Target, a nucleotidyltransferase from unclassified Eubacteriales: MRVEIIIGGGVESMADGVIELIVTIVEDYAREIRKRENEVAGIYLYGSYAKGVSSSDSDIDVAIVIDRKEVDVFDEQLKYMRYRRKIDTRIEPHIFIKDELSSDIFWGSIKNQLIKIA

Starting antibody Fv: VH: QVQLVQSGAEVKKPGSSVKVSCKASGGSISNSYISWVRQAPGQGLEWMGGIIPIRGTANYAQKFQGRVTITADESTSTAYMELSSLRSEDTAVYYCARDNSEGRFWYIRGLAGLDIWGQGTTVTVSS VL: QSALTQPASVSASPGQSITISCTGTSSDIGDYGSVSWYQQHPGKAPKLLIFDGFLLGSGVSHRFSGSKSGNTASLTISGLQAEDEADYYCSSLTRTRTIVFGTGTKVTVL

Co-folded model of the target and the binder:
Amino acid sequence: MRVEIIIGGGVESMADGVIELIVTIVEDYAREIRKRENEVAGIYLYGSYAKGVSSSDSDIDVAIVIDRKEVDVFDEQLKYMRYRRKIDTRIEPHIFIKDELSSDIFWGSIKNQLIKIA
Amino acid sequence: QVQLVQSGAEVKKPGSSVKVSCKASGGSISNSYISWVRQAPGQGLEWMGGIIPIRGTANYAQKFQGRVTITADESTSTAYMELSSLRSEDTAVYYCARDNSEGRFWYIRGLAGLDIWGQGTTVTVSS
Amino acid sequence: QSALTQPASVSASPGQSITISCTGTSSDIGDYGSVSWYQQHPGKAPKLLIFDGFLLGSGVSHRFSGSKSGNTASLTISGLQAEDEADYYCSSLTRTRTIVFGTGTKVTVL
Repeated sequence: MRVEIIIGGGVESMADGVIELIVTIVEDYAREIRKRENEVAGIYLYGSYAKGVSSSDSDIDVAIVIDRKEVDVFDEQLKYMRYRRKIDTRIEPHIFIKDELSSDIFWGSIKNQLIKIA
Repeated sequence: QVQLVQSGAEVKKPGSSVKVSCKASGGSISNSYISWVRQAPGQGLEWMGGIIPIRGTANYAQKFQGRVTITADESTSTAYMELSSLRSEDTAVYYCARDNSEGRFWYIRGLAGLDIWGQGTTVTVSS
Repeated sequence: QSALTQPASVSASPGQSITISCTGTSSDIGDYGSVSWYQQHPGKAPKLLIFDGFLLGSGVSHRFSGSKSGNTASLTISGLQAEDEADYYCSSLTRTRTIVFGTGTKVTVL
């Protein structure tokens, strides 16, 4: 989908309204994370919403960068899935380890589309 | 690959104005945040302001408010910075630079990593 | 708006590590500030090294790393090489979408 930018009330205003709502949802998620976790280096929105090509069925892709060396990514994924339950079940957390970012191929594919949440 | 090419060097008298251009090639900057940064001889980098061309809205460092005007022309993929009431201390190299975030959403929560820089434009203000 | 504070110069021998500090106010850096680091060789435009405190720019050597704590950000250059001799600047994107640069640090490789 191509979003045309029209100031004031057109297609871009509607796309801006959607992304602003999504950012608010992810901010609530980030607050929930920060209550329980103190080794999170960054929380970012990426994916279809960050790129402006989302639909109503799109996941809300959230990158979570952990500043800890001994991380079981599977267990962390499950934990962060539990944190979304009070917020929005469309949230799809993806766990990254800070010290492994430079060698992570998936991180490389998303790092230029990030929207900073926390 | 986007490249930013700036207009040539200028020599100006105090009290005059200068307008520096920054033309993109190899891609569009319409959705990019374009910053203007200057550097006086032997001194550090100083942010002046920036613009997202498609939005047309510029913001400015307080120091330059009232003297700087930043604009863009989407049809030519060119951003402009005009500095008025020039003084000798405005002698500097003036750079344009693109933010590494996709510009459509920069104004919400983008990251300010200026990843592509123009070659710089030397402006000399002398009496 | 004051520039972010950096040491004026740092020097070390090849192979050593150095760390450059960047300190501002809570409104300039704090929790909100998105800190970037730039390398500038003489006569050249700056080159992005680090953005958002710790994220490596495209094509940048892993010898460069960044961190942020409170109102201070740090750039570390490990395995110092001759080509690392340059000026280094931090910047912060404040929550009001203004950019503040640091005072700059000249790195000398002995």

The site centred on the target's C-terminal stretch, Leu114 to Lys116, with helices on either side. Binder residues are marked HC (heavy chain) or LC (light chain) and numbered sequentially along each chain; unmarked residues belong to the target. In CDR-H3, HC Arg109 paired its backbone with Lys116 and formed a salt bridge with Glu27, while HC Phe105 lay against Ile19 and Ile115. In CDR-L2, LC Asp52 engaged Tyr44 and Lys116, and LC Phe54 covered a patch around Val65. All structures and binding effects described here were computed, and however plausible they seem, none was measured.

## Mutant 1: LC Ser34Tyr

Predicted binding was reduced by LC Ser34Tyr, so the starting design remained the parent, meaning the best design so far. This CDR-L1 serine had no lasting contact with the target. The mutant could not be placed reliably, which left the loss unexplained.

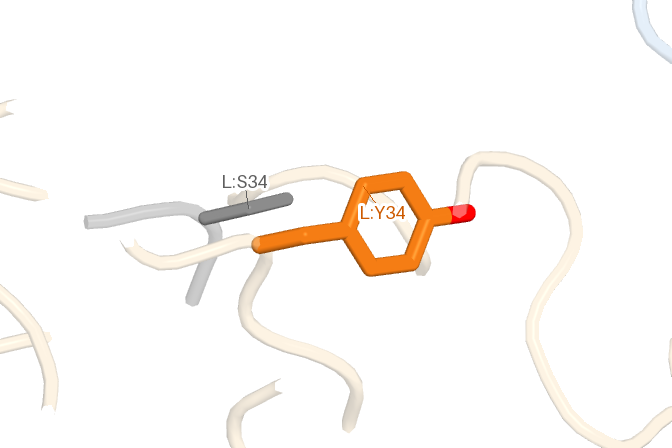
LC Ser34Tyr, with the old side chain gray and the new one orange; target residues, blue in close-ups, are too distant to appear here. The close-ups each come from a single predicted structure, whose polar contacts are dashed; the text follows the consensus of the predictions, so the two can differ.

## Mutant 2: LC Leu55Arg

LC Leu55Arg came out far behind in the prediction and was dropped. The CDR-L2 leucine had rested on Trp107. A charged side chain probably suited that aromatic surface poorly, though the modelled complex was too uncertain to show where the arginine went.

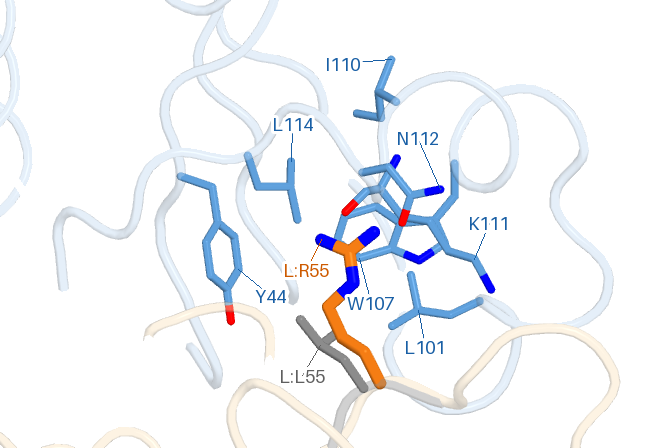
LC Leu55Arg, overlaid on the parent's pose near target Tyr44, Leu101 and Trp107.

## Mutant 3: HC Arg104Val/Phe105Tyr/Ile108Tyr

HC Arg104Val/Phe105Tyr/Ile108Tyr outperformed the parent in silico, and all three CDR-H3 replacements were carried forward. In a shifted pose, HC Tyr105 kept the phenylalanine's packing against Ala50 and Ile115 and added hydrogen bonds to the backbone of Ala50 and Lys51. HC Tyr108 stayed on Ile19, like the isoleucine, and also hydrogen-bonded to Asp16. HC Arg104 had only grazed Lys51 and Gly52, and the valine made no persistent contact. Tyrosine's ring and hydroxyl plausibly suited this partly polar surface, but no single replacement could be credited.

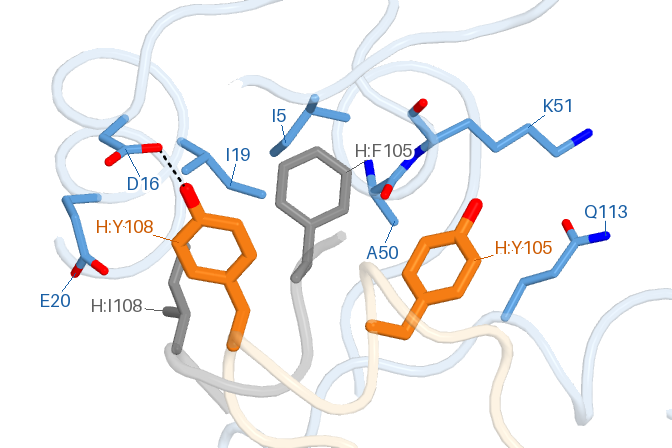
HC Phe105Tyr/Ile108Tyr among target Asp16, Ile19, Ala50 and Lys51.

## Mutant 4: HC Asn100Phe/Tyr105Phe/Arg109Leu

Computed binding went down with HC Asn100Phe/Tyr105Phe/Arg109Leu, and the parent stood. HC Leu109 kept the backbone bond to Lys116 and touched Val3, but gave up the Glu27 salt bridge. HC Phe105 lost the hydrogen bonds to Ala50 and Lys51. The pose moved, HC Phe100 packed on Asn112, which the asparagine had only brushed, and HC Glu102 bonded to Gln113. The lost polar contacts may have outweighed these gains, although the three effects could not be separated.

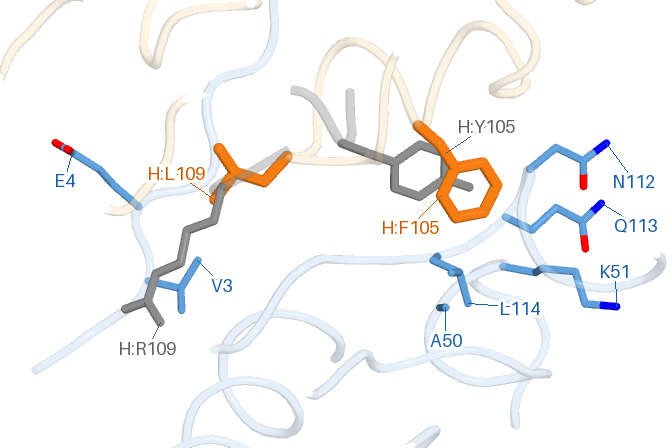
HC Tyr105Phe/Arg109Leu with target Val3, Ala50, Lys51 and Gln113.

## Mutant 5: HC Arg55Gln

HC Arg55Gln improved predicted binding and was kept. This CDR-H2 arginine had formed a salt bridge with Asp16 at the start but had no stable partner in the parent. The shorter, neutral glutamine settled against Ile6. Meanwhile, HC Tyr108 switched its hydrogen bond from Asp16 to Glu20 and gained packing on Val23 and Ile115, so part of the benefit may have been indirect.

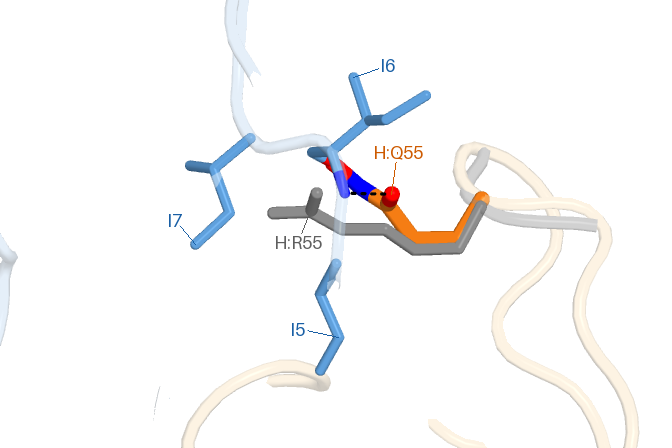
HC Arg55Gln beside target Ile5, Ile6 and Ile7, with the parent overlaid on the mutant's pose.

## Mutant 6: LC Leu56Pro

With LC Leu56Pro, the design came out ahead in the prediction and became the parent. The leucine had made no steady contact, whereas proline sat against Leu101 and Ser102. Proline also restricts the backbone, which may have steadied CDR-L2. As the binder repositioned, HC Asn59 reached Ile7 and HC Tyr105 reached Val3 and Asp16, while HC Gln55 left Ile6.

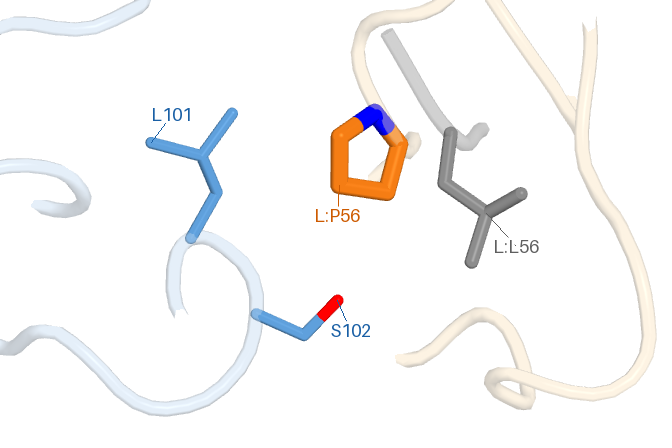
LC Leu56Pro next to target Leu101 and Ser102.

## Mutant 7: LC Ser34Tyr

Tried on the updated parent, LC Ser34Tyr again underperformed in silico and was discarded. This time the tyrosine could be located, lying on Lys116 where serine had offered no contact. However, HC Tyr105 lost its packing on Val3 and Asp16, and HC Tyr107 came off Ile5. Added bulk in CDR-L1 may have disturbed the seating of CDR-H3.

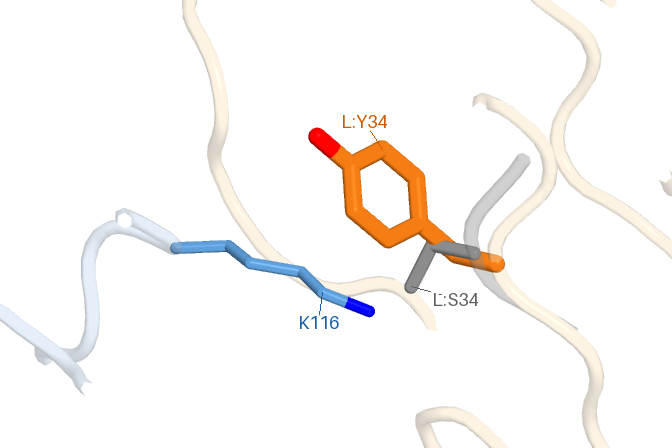
LC Ser34Tyr beside target Lys116.

## Mutant 8: HC Tyr105Met

HC Tyr105Met lowered computed binding and was not retained. The tyrosine had spanned Val3, Asp16, Ile19, Gly52 and Ile115, with a hydrogen bond to Asp16. Methionine held only Ile115, suggesting that a flexible hydrophobic chain could not stand in for the broad ring.

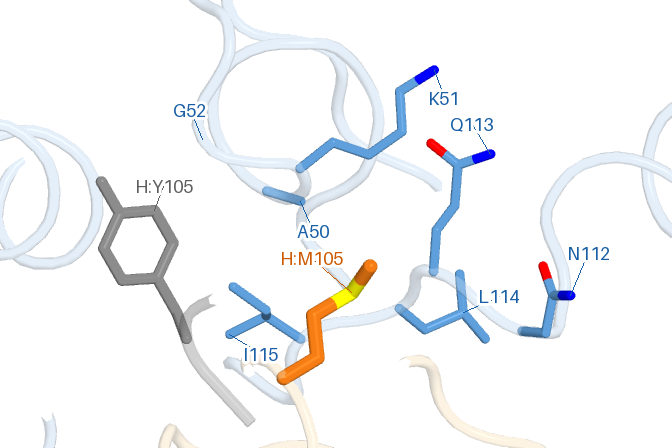
HC Tyr105Met near target Ala50, Gly52 and Ile115.

## Mutant 9: HC Ser101Asn

Computed binding went up with HC Ser101Asn, which joined the parent. The CDR-H3 serine had barely reached Asn112 and Leu114, but asparagine hydrogen-bonded to the backbone of both. Its longer side chain ends in an amide that can donate and accept hydrogen bonds, a likely match for this exposed main chain.

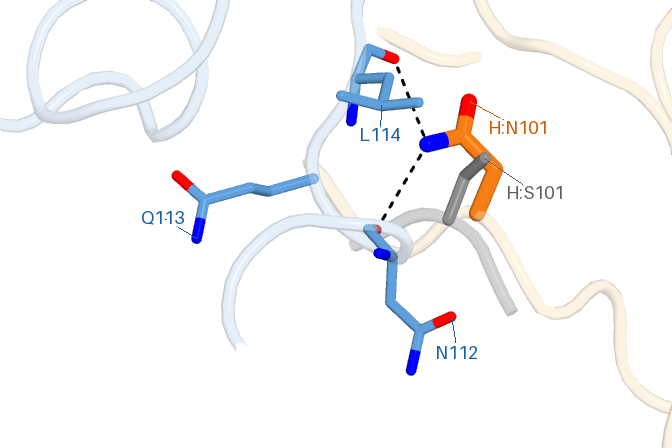
HC Ser101Asn alongside target Asn112, Gln113 and Leu114.

## Mutant 10: LC Leu55Asp

Predicted binding was sharply reduced by LC Leu55Asp, so the leucine stayed. It had been packed against both Tyr44 and Trp107, and no trustworthy pose emerged with aspartate. Since both charges had now fared badly here, the likely cause was loss of hydrophobic packing, together with the cost of burying a charge.

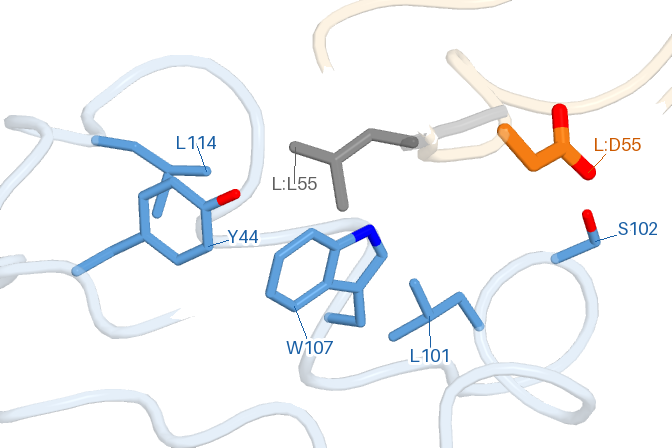
LC Leu55Asp, overlaid on the parent's pose near target Tyr44, Trp107 and Leu114.

## Mutant 11: HC Tyr107Ser/Arg109Pro/LC Phe51Leu

HC Tyr107Ser/Arg109Pro/LC Phe51Leu fell far behind in the prediction and was set aside. The pose shifted, and HC Pro109 retained none of the arginine's contacts with Glu27, Ile115 or Lys116. Proline lacks both a charge and a backbone NH, making it the leading suspect. In the parent, HC Tyr107 had no regular contact and framework LC Phe51 only skimmed Lys111. Neither of their replacements engaged the target, but either could have altered loop shape.

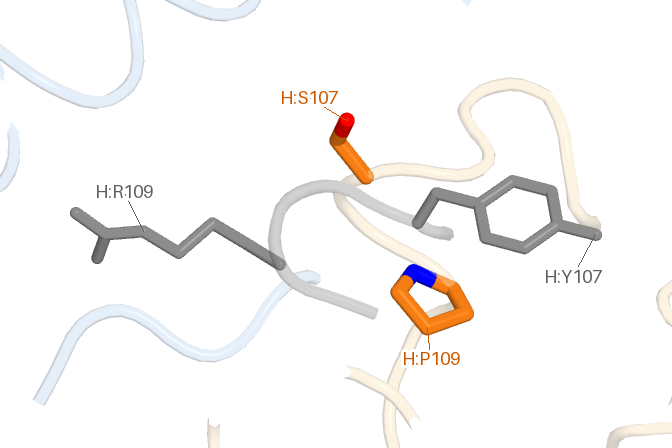
HC Tyr107Ser/Arg109Pro, with the parent overlaid on the mutant's pose and no target residue near enough to draw.

## Mutant 12: HC Tyr105Leu

HC Tyr105Leu underperformed the parent in silico, and tyrosine was retained. Leucine kept Ala50 and Ile115 and picked up Gln113, but lost Ile19 and Gly52. In the altered pose, HC Asn101 lost its bond to Asn112 and LC Leu55 left Tyr44. As with methionine, hydrophobicity alone appeared insufficient.

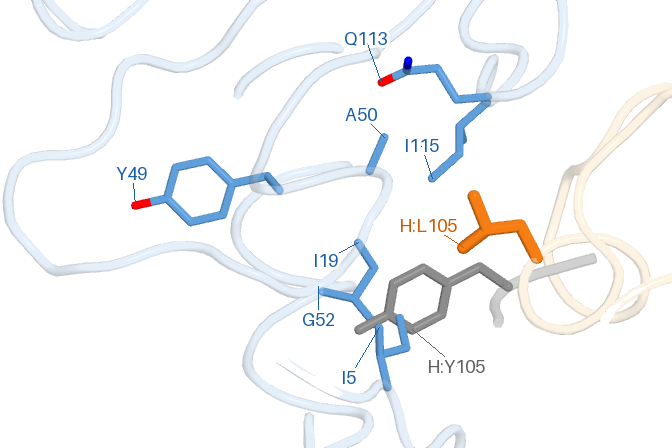
HC Tyr105Leu among target Ile19, Ala50, Gln113 and Ile115.

## Mutant 13: HC Leu111Val

Predicted binding was essentially unchanged by HC Leu111Val, which was not adopted. Valine at this CDR-H3 position touched Tyr44, Leu114 and Lys116, just as leucine had. It gained a backbone hydrogen bond with Leu114 while HC Asn101 lost one to Asn112, possibly an even trade.

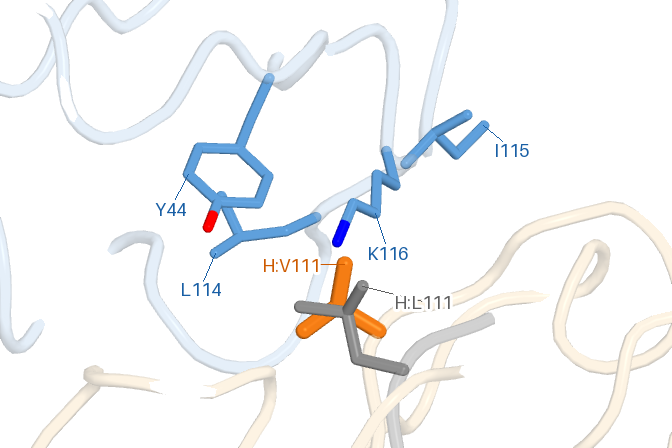
HC Leu111Val with target Tyr44, Leu114 and Lys116.

## Mutant 14: HC Asn100Ile/Tyr105Arg/LC Gly33Tyr

Computed binding dropped steeply with HC Asn100Ile/Tyr105Arg/LC Gly33Tyr, leaving the parent in place. HC Ile100 packed on Lys111 and LC Tyr33, in CDR-L1, on Lys116, both from positions that had scarcely met the target. HC Arg105 kept Ala50 and Ile115 and bonded to the Ala50 backbone, but lost Ile19 and Gly52. HC Asn101 also lost its Asn112 bond. Removing the tyrosine ring may have contributed, but the contacts did not clearly explain so large a fall.

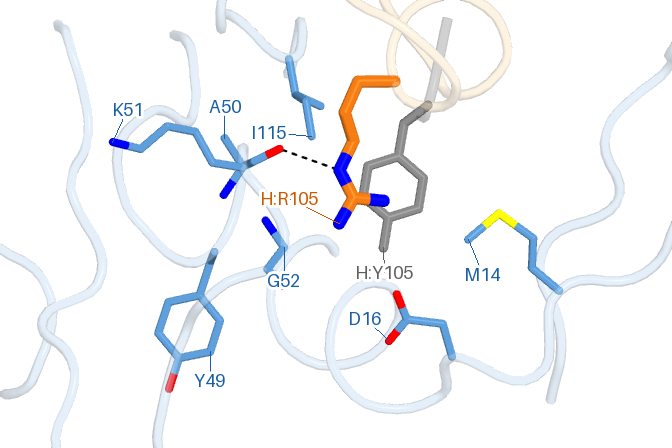
HC Tyr105Arg near target Asp16, Ala50, Lys51 and Ile115.

## The resulting design

Mutant 9 was the best overall, far ahead of the start in predicted binding and with a confidently modelled interface. It carried HC Arg55Gln/Ser101Asn/Arg104Val/Phe105Tyr/Ile108Tyr and LC Leu56Pro.

Final sequence: VH: QVQLVQSGAEVKKPGSSVKVSCKASGGSISNSYISWVRQAPGQGLEWMGGIIPIQGTANYAQKFQGRVTITADESTSTAYMELSSLRSEDTAVYYCARDNNEGVYWYYRGLAGLDIWGQGTTVTVSS VL: QSALTQPASVSASPGQSITISCTGTSSDIGDYGSVSWYQQHPGKAPKLLIFDGFLPGSGVSHRFSGSKSGNTASLTISGLQAEDEADYYCSSLTRTRTIVFGTGTKVTVL

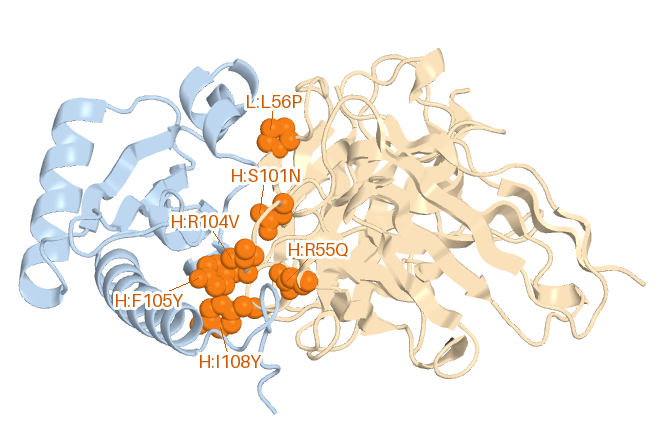
The whole final complex, with the target pale blue, the binder pale orange and side chains that differ from the start as orange spheres.

## What the predictions favored

The predictions favored a CDR-H3 hydrogen-bonded along the target backbone from Asn112 to Lys116, using an amide at HC 101 and the main chain of HC Glu102 and HC Arg109. That arginine also paired with Glu27, though it was never replaced alone. Tyrosine was preferred to leucine or methionine at HC 105, between Ile19, Ala50 and Ile115. HC Tyr108 covered Ile19 and Val23, although its benefit was not isolated. Leucine or valine served at HC 111, and glutamine did better than arginine at HC 55 despite having no final contact.

In CDR-L2, the models favored a hydrophobic side chain at LC 55 against Tyr44 and Trp107, and proline at LC 56 against Leu101. LC Asp52, paired with Lys116, and LC Phe54, on the Val65 patch, were in both the starting and final interfaces but went untested.

The clearest things to avoid were a charge at LC 55, tyrosine at LC 34 and loss of the ring at HC 105, with combinations removing HC Arg109 also disfavored. Extra peripheral packing did not raise predicted binding in mutants that lost HC Tyr105.